The target is putative cysteine-rich repeat secretory protein 16 from Arabidopsis thaliana, specifically its Gnk2-homologous domain.

Target sequence: YLNHKCLANQGKYKPGSWYEKKLQSIIVSIGSGDGFTLGYDMMALGKDSDYVAVTNQCRGDSNGSMCRSCFATAIARVTRCPRYKGAIIWYDQCTLQISPFDT

Starting nanobody, numbered sequentially along the chain: QVQLQESGGGLVQAGGSLRLSCATSTHLSNFFAMAWFRQAPGKEREFVAVLIIKSGFTDYANSVKNRFTISRDNAKNTVYLQMNSLKPEDTAVYYCAATSRKQVNDSPAYFDNWGQGTQVTVSS

Predicted complex (target, then binder):
Amino acid sequence: YLNHKCLANQGKYKPGSWYEKKLQSIIVSIGSGDGFTLGYDMMALGKDSDYVAVTNQCRGDSNGSMCRSCFATAIARVTRCPRYKGAIIWYDQCTLQISPFDT
Amino acid sequence: QVQLQESGGGLVQAGGSLRLSCATSTHLSNFFAMAWFRQAPGKEREFVAVLIIKSGFTDYANSVKNRFTISRDNAKNTVYLQMNSLKPEDTAVYYCAATSRKQVNDSPAYFDNWGQGTQVTVSS
């Protein structure tokens, strides 16, 4: 663990909101996908002006199971930014970013 | 080469129901998302519904919420659109779309696999 940043200027979402449902859908999709072999995954869901994007970037020497473990740990740390639309979590082996806009 | 084939379109009276099917030539798990779009005469192709394959998340255009349901059968590599309480305004060619790209919204530009379309006509 290196640092985290809760991006208050990007707003918060309410429990049960479409933002939360889209965010959880992306988290499930990344966690069950094969992007960890490459050490990079990015997923985004938009409708109208309501957008959610998640990026997981691992170090080049941390792909595969180490990247998957880092992602899972970083997702658990997101509870330190409760219901923030934007957050960045830095670990030595990976960076997790959540954004309410297209990056 | 991935192929999508729609079926189940036809003529139906207002208030009626119809179920569209979209059979794919590959396992649904090879896609990130599948969607339905429609195009009425003289109009642009518009978003109807989306399904995120891994999560099961669904979303709908406001004009069809609570009337249409997107679903799937993984064993048959098929996605469905159940259309209830049909209105004449629902008359269009309905297209199945799919993408393995991990960025989607309600624009057709985000989908790279398309079916040929099936006509749905709702009479008053």

All structures and outcomes here are computed predictions, untested by experiment.

## Round 1: Position 57

The binder's Phe57, in the CDR2 loop, lay against the target's Trp18, Lys21, Lys22, Ser25 and Leu45. Mutating phenylalanine 57 to glutamine likely made a far poorer binder than the parent, the best design so far. No reliable bound structure emerged, and the phenylalanine stayed. A flexible, polar amide probably cannot replace a broad ring resting on this patch.

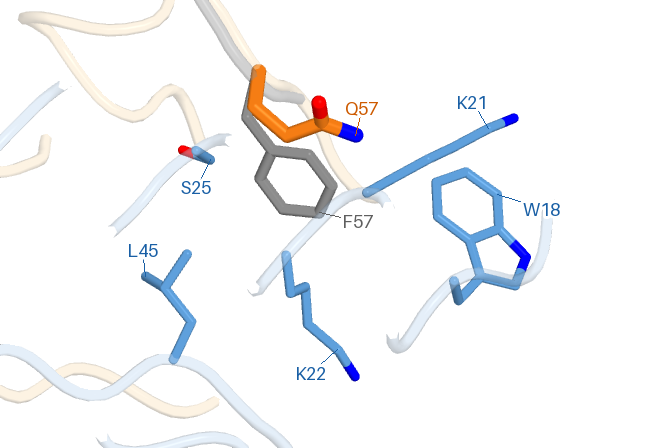
Phenylalanine 57 to glutamine near Trp18, Lys21, Lys22, Ser25 and Leu45, with the old side chain gray, the new one orange and target residues blue. These views use one predicted model apiece and draw its polar contacts as dashes; a bond that most other predictions lack is treated as absent in the text.

## Round 2: Position 105

Asn105, in CDR3, touched the target's Gly46. Given asparagine 105 to aspartate, the model expected improved binding, and this became the parent. Asp105 reached the target's Lys47 as well, and neighboring Asp106 formed a salt bridge with that lysine, although the binder's Lys54 and Tyr60 each lost a hydrogen bond. A short acid may suit this spot beside a positive charge.

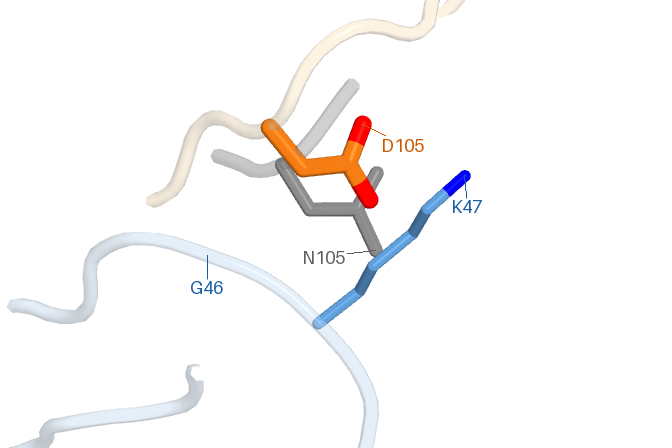
Asparagine 105 to aspartate, with the target's Gly46 and Lys47.

## Round 3: Position 102

Lys102, in CDR3, formed a salt bridge with the target's Asp41, leaned on Met43 and made a backbone hydrogen bond with Ala44. There was reason to expect that lysine 102 to methionine made binding much weaker. The complex could not be modelled with confidence, and the lysine was kept. Methionine is similarly long but neutral, which suggests that the charge mattered.

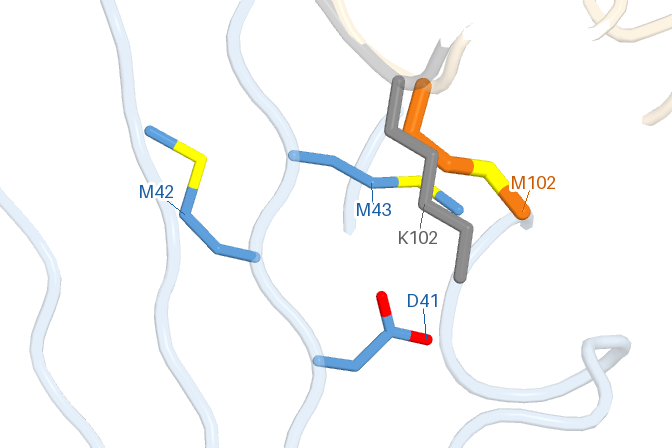
Lysine 102 to methionine, with the target's Asp41, Met42 and Met43.

## Round 4: Position 57

Phenylalanine 57 to arginine replaced the ring covering the target's patch from Trp18 to Leu45. The takeaway was that predicted binding deteriorated sharply. With no dependable binding arrangement, the mutation was dropped. Arginine has a flat tip, but its charge is presumably unwelcome beside the target's Lys21 and Lys22.

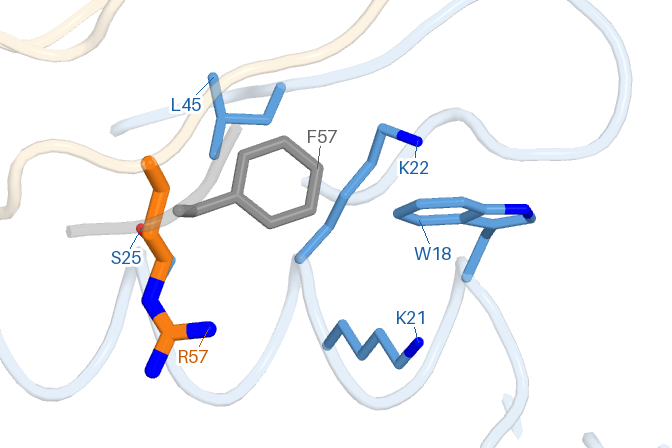
Phenylalanine 57 to arginine, with the target's Trp18, Lys21, Lys22, Ser25 and Leu45.

## Round 5: Positions 54, 57 and 58

Three CDR2 mutations came together: lysine 54 to tyrosine, phenylalanine 57 to tryptophan and threonine 58 to isoleucine. On the target, Lys54 touched Ser29, Phe57 covered its patch and Thr58 grazed Trp18. The variant was likely a poorer binder than the parent and was set aside. Tyr54 added a contact with the target's Ser32, Trp57 kept the ring's partners and Ile58 made no lasting contact. These contacts do not explain the decline.

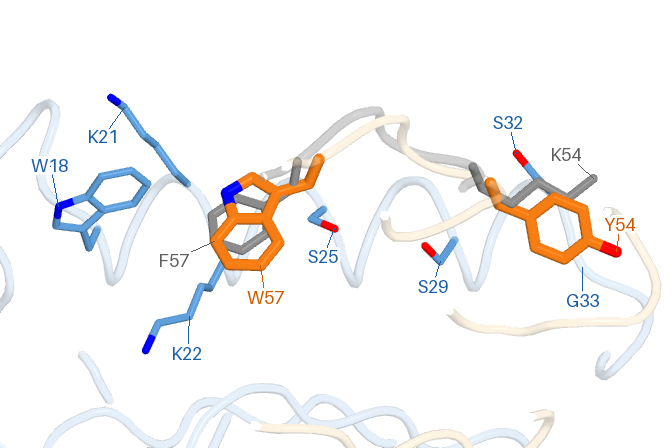
Phenylalanine 57 to tryptophan and lysine 54 to tyrosine, with target residues including Trp18, Ser25, Ser29 and Ser32.

## Round 6: Positions 57, 102 and 106

This round combined phenylalanine 57 to tryptophan, lysine 102 to asparagine and aspartate 106 to glutamate. The old residues supplied the ring against the target's Trp18 and salt bridges to its Asp41 and Lys47. The model expected greatly diminished binding, so the parent stood. No trustworthy complex appeared. Losing the charge at 102 is a plausible cause, though it was not isolated.

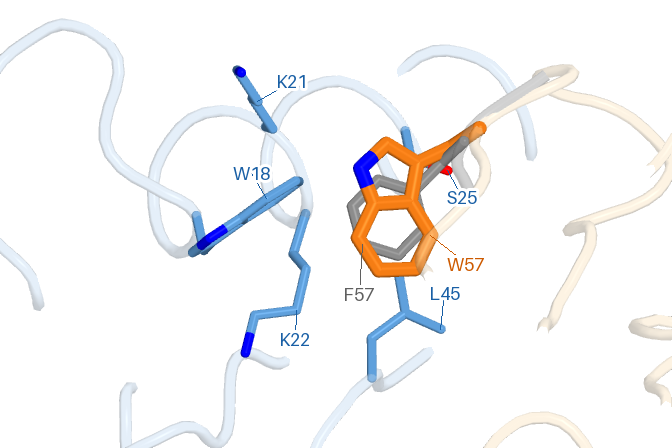
Phenylalanine 57 to tryptophan, with the target's Trp18, Lys21, Lys22, Ser25 and Leu45.

## Round 7: Position 105

Asp105 sat against the target's Gly46 and Lys47. There was reason to expect that aspartate 105 to glutamate weakened binding, and the aspartate remained. Glu105 touched only Gly46, although the binder's Gln103 gained a hydrogen bond to the target's Tyr51. Since the charge was unchanged, the extra length probably fitted less well.

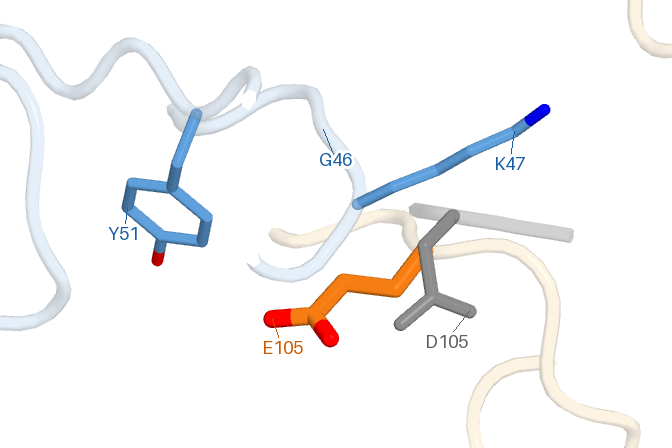
Aspartate 105 to glutamate, with the target's Gly46, Lys47 and Tyr51.

## Round 8: Positions 32, 102 and 103

Phenylalanine 32 to asparagine, in CDR1, came with lysine 102 to arginine and glutamine 103 to isoleucine. On the target, Phe32 touched Met43 and Leu45, Lys102 paired with Asp41, and Gln103 touched Ala44. Here predicted binding improved, and all three entered the parent.

Arg102 kept the salt bridge and added a hydrogen bond to the backbone of the target's Met42. Ile103 rested on Met42 and Ala44, while Asn32 retained only Met43. The salt bridge to the target's Lys47 passed from the binder's Asp106 to Asp59. A closer grip on the target's strand may explain the gain, but no single mutation can be credited.

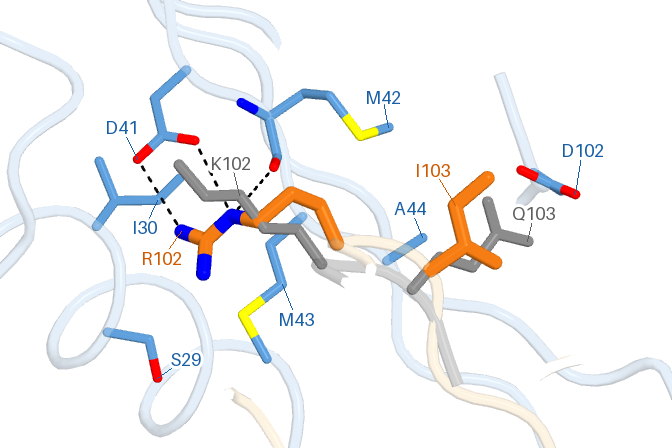
Lysine 102 to arginine and glutamine 103 to isoleucine, with target residues including Asp41, Met42, Met43 and Ala44.

## Round 9: Position 59

Asp59, in CDR2, held a salt bridge with the target's Lys47. Changing aspartate 59 to serine likely left the binder on par with the parent, which was retained. Ser59 only brushed the target's Trp18 and Lys47, so the bridge seemed dispensable. Exposed ion pairs often add little because water competes for both partners.

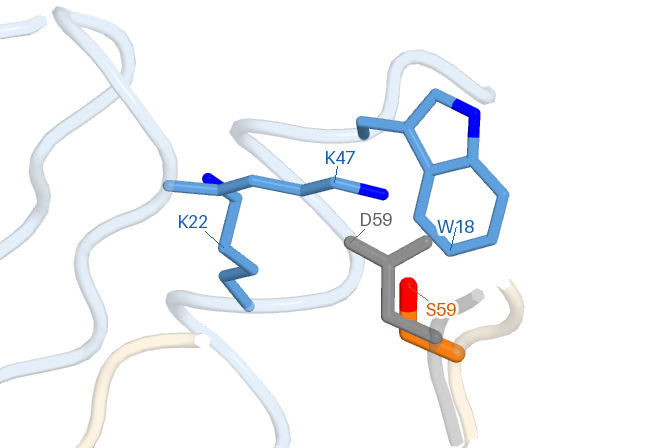
Aspartate 59 to serine, with the target's Trp18, Lys22 and Lys47.

## Round 10: Positions 54, 103 and 106

The mutations were lysine 54 to arginine, isoleucine 103 to aspartate and aspartate 106 to isoleucine. On the target, Lys54 touched Ser29, Ile103 touched Met42 and Ala44, and Asp106 met Lys47 and the Asp48 backbone. The model expected far weaker binding, and none was kept.

Arg54 gained a hydrogen bond to the target's Ser32 backbone, and Ile106 still touched Lys47. Asp103, however, lost the nonpolar contacts and sat near the target's own Asp102. That repulsion is a reasonable suspect among the three changes.

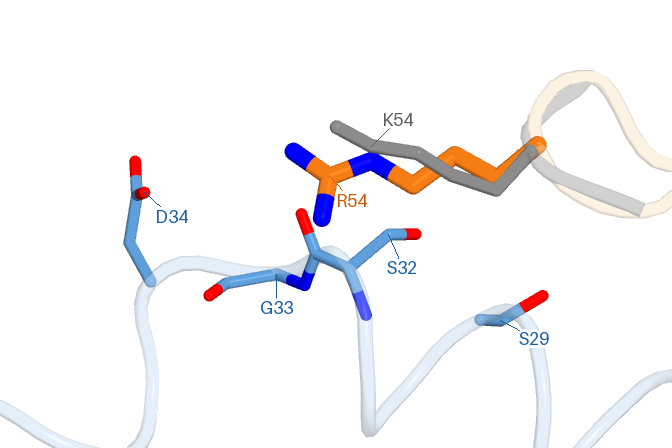
Lysine 54 to arginine, with the target's Ser29, Ser32, Gly33 and Asp34.

## Round 11: Positions 55, 57 and 105

Serine 55 to arginine joined phenylalanine 57 to leucine and aspartate 105 to asparagine. Ser55 hydrogen-bonded to the target's Ser25 and touched Val28, Phe57 lay alongside, and Asp105 now hydrogen-bonded to the target's Tyr51. There was reason to expect much weaker binding, and the parent stayed. The model found no convincing placement. Crowding at 55 or losing the ring could each have contributed.

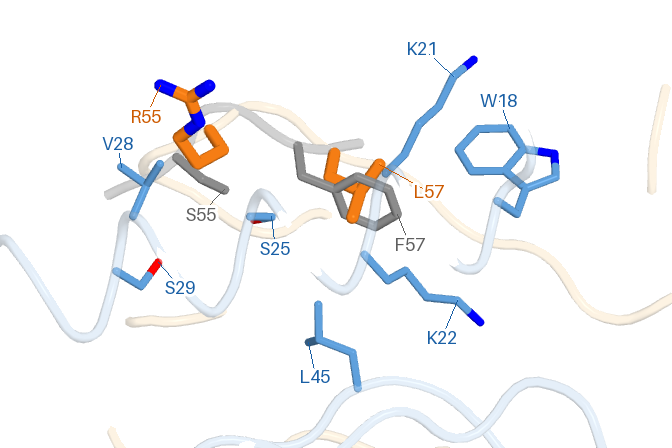
Phenylalanine 57 to leucine and serine 55 to arginine, with target residues including Trp18, Ser25, Val28 and Leu45.

## Round 12: Position 102

Arg102 engaged the target's strand from Asp41 through Ala44. With arginine 102 to tyrosine, predicted binding deteriorated severely. The complex became uncertain, and the arginine was retained. Like methionine, tyrosine offers nonpolar surface but no salt bridge, again pointing to the value of a positive charge.

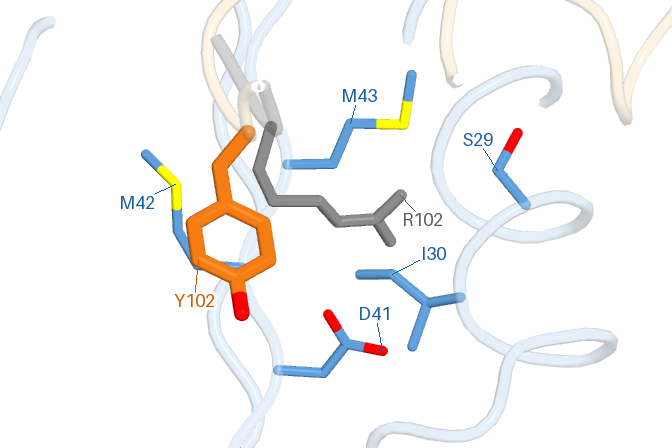
Arginine 102 to tyrosine, with target residues including Asp41, Met42 and Met43.

## Round 13: Positions 32, 57 and 104

This variant carried asparagine 32 to tyrosine, phenylalanine 57 to glutamine and valine 104 to tyrosine. On the target, Asn32 touched Met43, Phe57 covered the Trp18 patch, and Val104 touched Leu45 while bonding backbone to backbone with Ala44 and Gly46. It was likely a far poorer binder, lacked a credible bound structure and was discarded. Gln57 alone had done as badly earlier, so little can be inferred about the tyrosines.

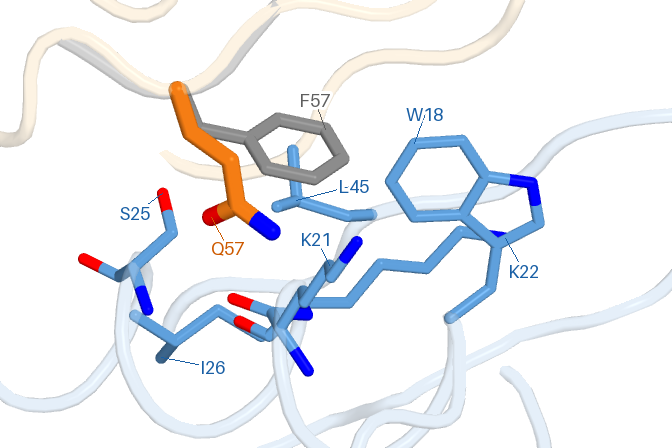
Phenylalanine 57 to glutamine, with the variant overlaid on the earlier design's pose near target residues including Trp18, Ser25 and Leu45.

## Round 14: Positions 32, 100 and 110

Asparagine 32 to phenylalanine came with two CDR3 mutations, serine 100 to alanine and tyrosine 110 to lysine. Asn32 touched the target's Met43, Ser100 had no stable contact, and Tyr110 skimmed the target's Tyr51 and Asp102. The model expected diminished binding, so the parent held.

Phe32 reached the target's Ser29, Met43 and Leu45, while Ala100 and Lys110 made no lasting contact. The binder's Ile52 lost Met43, and contacts around Lys47 rearranged. Which mutation was responsible is unclear.

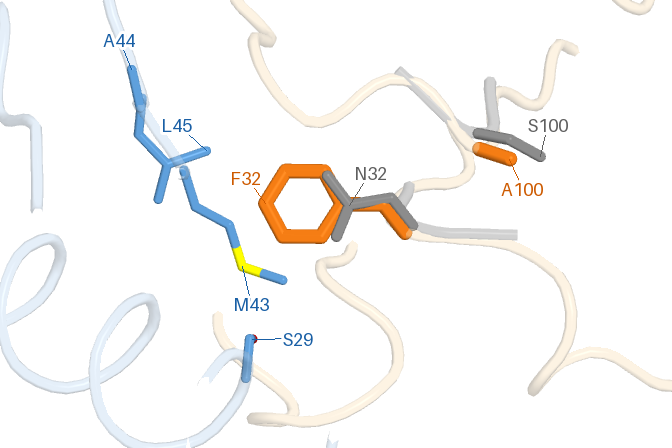
Asparagine 32 to phenylalanine and serine 100 to alanine, with the target's Ser29, Met43, Ala44 and Leu45.

## Round 15: Positions 58, 102 and 106

Threonine 58 to aspartate, arginine 102 to glycine and aspartate 106 to leucine replaced residues that respectively grazed the target's Trp18, gripped Asp41 through Ala44, and met Lys47 and Asp48. There was reason to expect weaker binding, and the variant was dropped.

Gly102 kept only the backbone bond to Ala44, Asp58 had no steady partner, and Leu106 barely reached the target. Losing arginine's contacts probably hurt, though the contacts do not explain why this fared less badly than other neutral replacements at 102.

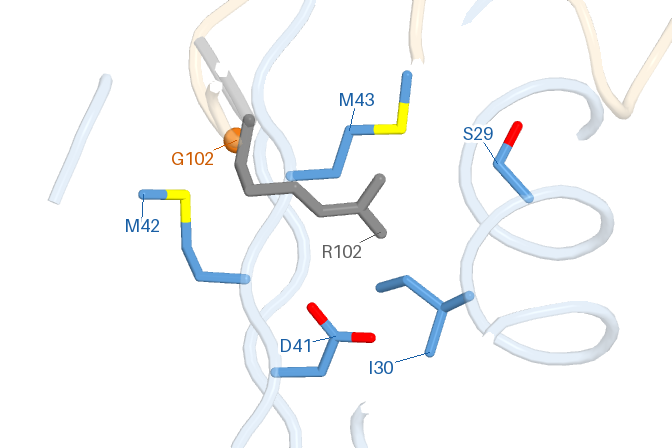
Arginine 102 to glycine, with target residues including Asp41, Met42 and Met43.

## Round 16: Positions 52, 102 and 105

Isoleucine 52 to glycine, in CDR2, accompanied arginine 102 to glutamine and aspartate 105 to valine. On the target, Ile52 rested on Met43 and Leu45, Arg102 paired with Asp41, and Asp105 bonded to Tyr51. Predicted binding fell steeply, leaving the parent in place. No reliable complex formed, perhaps because nonpolar packing and a salt bridge were removed together.

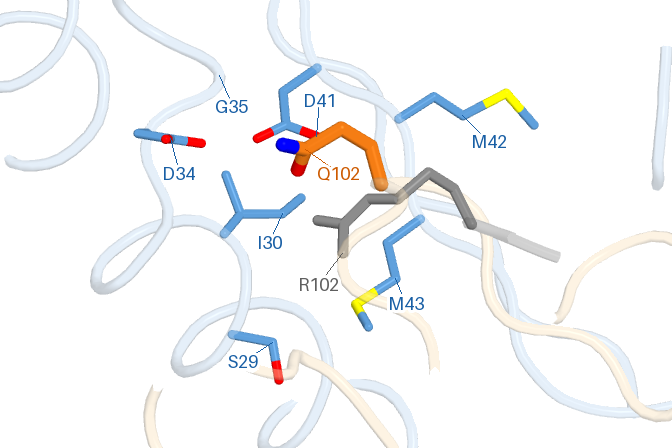
Arginine 102 to glutamine, with target residues including Asp41, Met42 and Met43.

## Round 17: Position 110

Tyr110 only brushed the target's Tyr51 and Asp102. Mutating tyrosine 110 to arginine likely made a better binder, and it became the parent. Arg110 had no persistent target contact, though the binder's Asp105 regained its contact with the target's Gly46. The effect may have been indirect, through the shape of CDR3, but the contacts do not settle it.

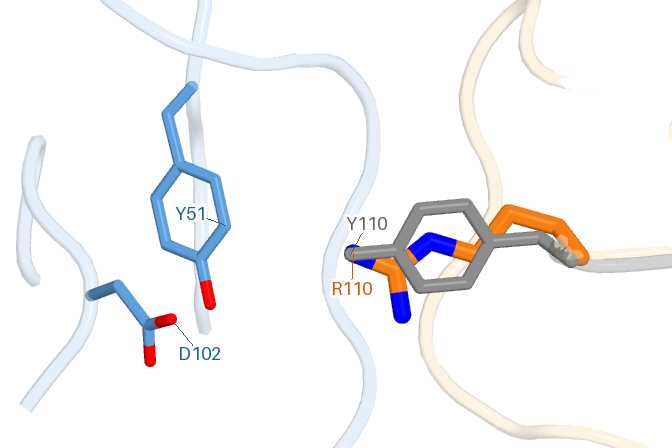
Tyrosine 110 to arginine, with the target's Tyr51 and Asp102.

## Round 18: Position 57

Phe57 still covered the target's Trp18, Lys21, Lys22, Ser25 and Leu45. Given phenylalanine 57 to tyrosine, the model expected essentially unaltered binding, and the parent was kept. Tyr57 touched the same residues, suggesting that the ring did the work and the hydroxyl was merely tolerated.

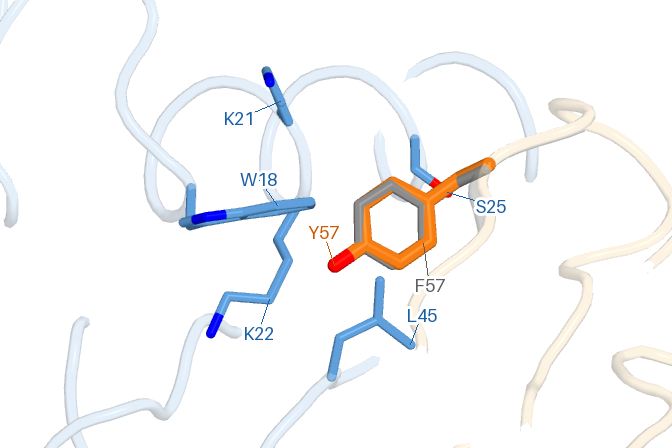
Phenylalanine 57 to tyrosine, with the target's Trp18, Lys21, Lys22, Ser25 and Leu45.

## Round 19: Position 106

In this parent, Asp106 formed a salt bridge with the target's Lys47. There was reason to expect that aspartate 106 to arginine made binding neither stronger nor weaker, and the aspartate stayed. Arg106 made no steady target contact. That even a charge reversal was tolerated suggests this bridge contributed little.

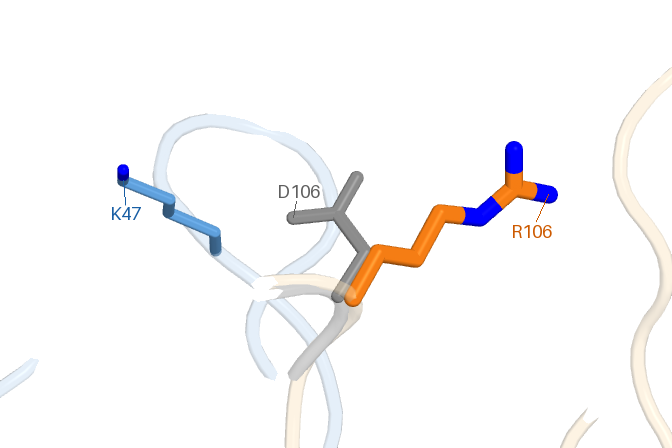
Aspartate 106 to arginine, with the target's Lys47.

## What the target wants

The best design came from round 17 and was predicted to bind far better than the start, with a confidently modelled interface. It carried Asn32, Arg102, Ile103, Asp105 and Arg110.

Final sequence: QVQLQESGGGLVQAGGSLRLSCATSTHLSNFNAMAWFRQAPGKEREFVAVLIIKSGFTDYANSVKNRFTISRDNAKNTVYLQMNSLKPEDTAVYYCAATSRRIVDDSPARFDNWGQGTQVTVSS

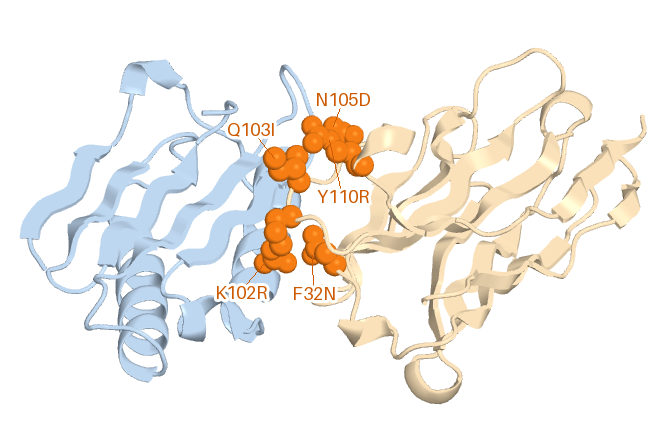
The final complex, with the target pale blue, the binder pale orange and side chains that differ from the start as orange spheres.

The predictions favor two anchors on the binder. One is phenylalanine or tyrosine at 57, against the target's Trp18, Lys21, Lys22, Ser25 and Leu45. The other is arginine or lysine at 102, paired with the target's Asp41.

Around them, the best model has Ile52 and Ile103 on the target's nonpolar strand, Asn32 on Met43, a small Ser55 against the helix, and Val104 bonding through its backbone to Ala44 and Gly46. None of these was varied alone. The predictions also prefer aspartate at 105 to asparagine or glutamate, and arginine at 110 to tyrosine, while the salt bridges from 59 or 106 to the target's Lys47 each appear optional.

They argue against glutamine or arginine at 57, a neutral residue at 102 and, more tentatively, an acid at 103 near the target's Asp102.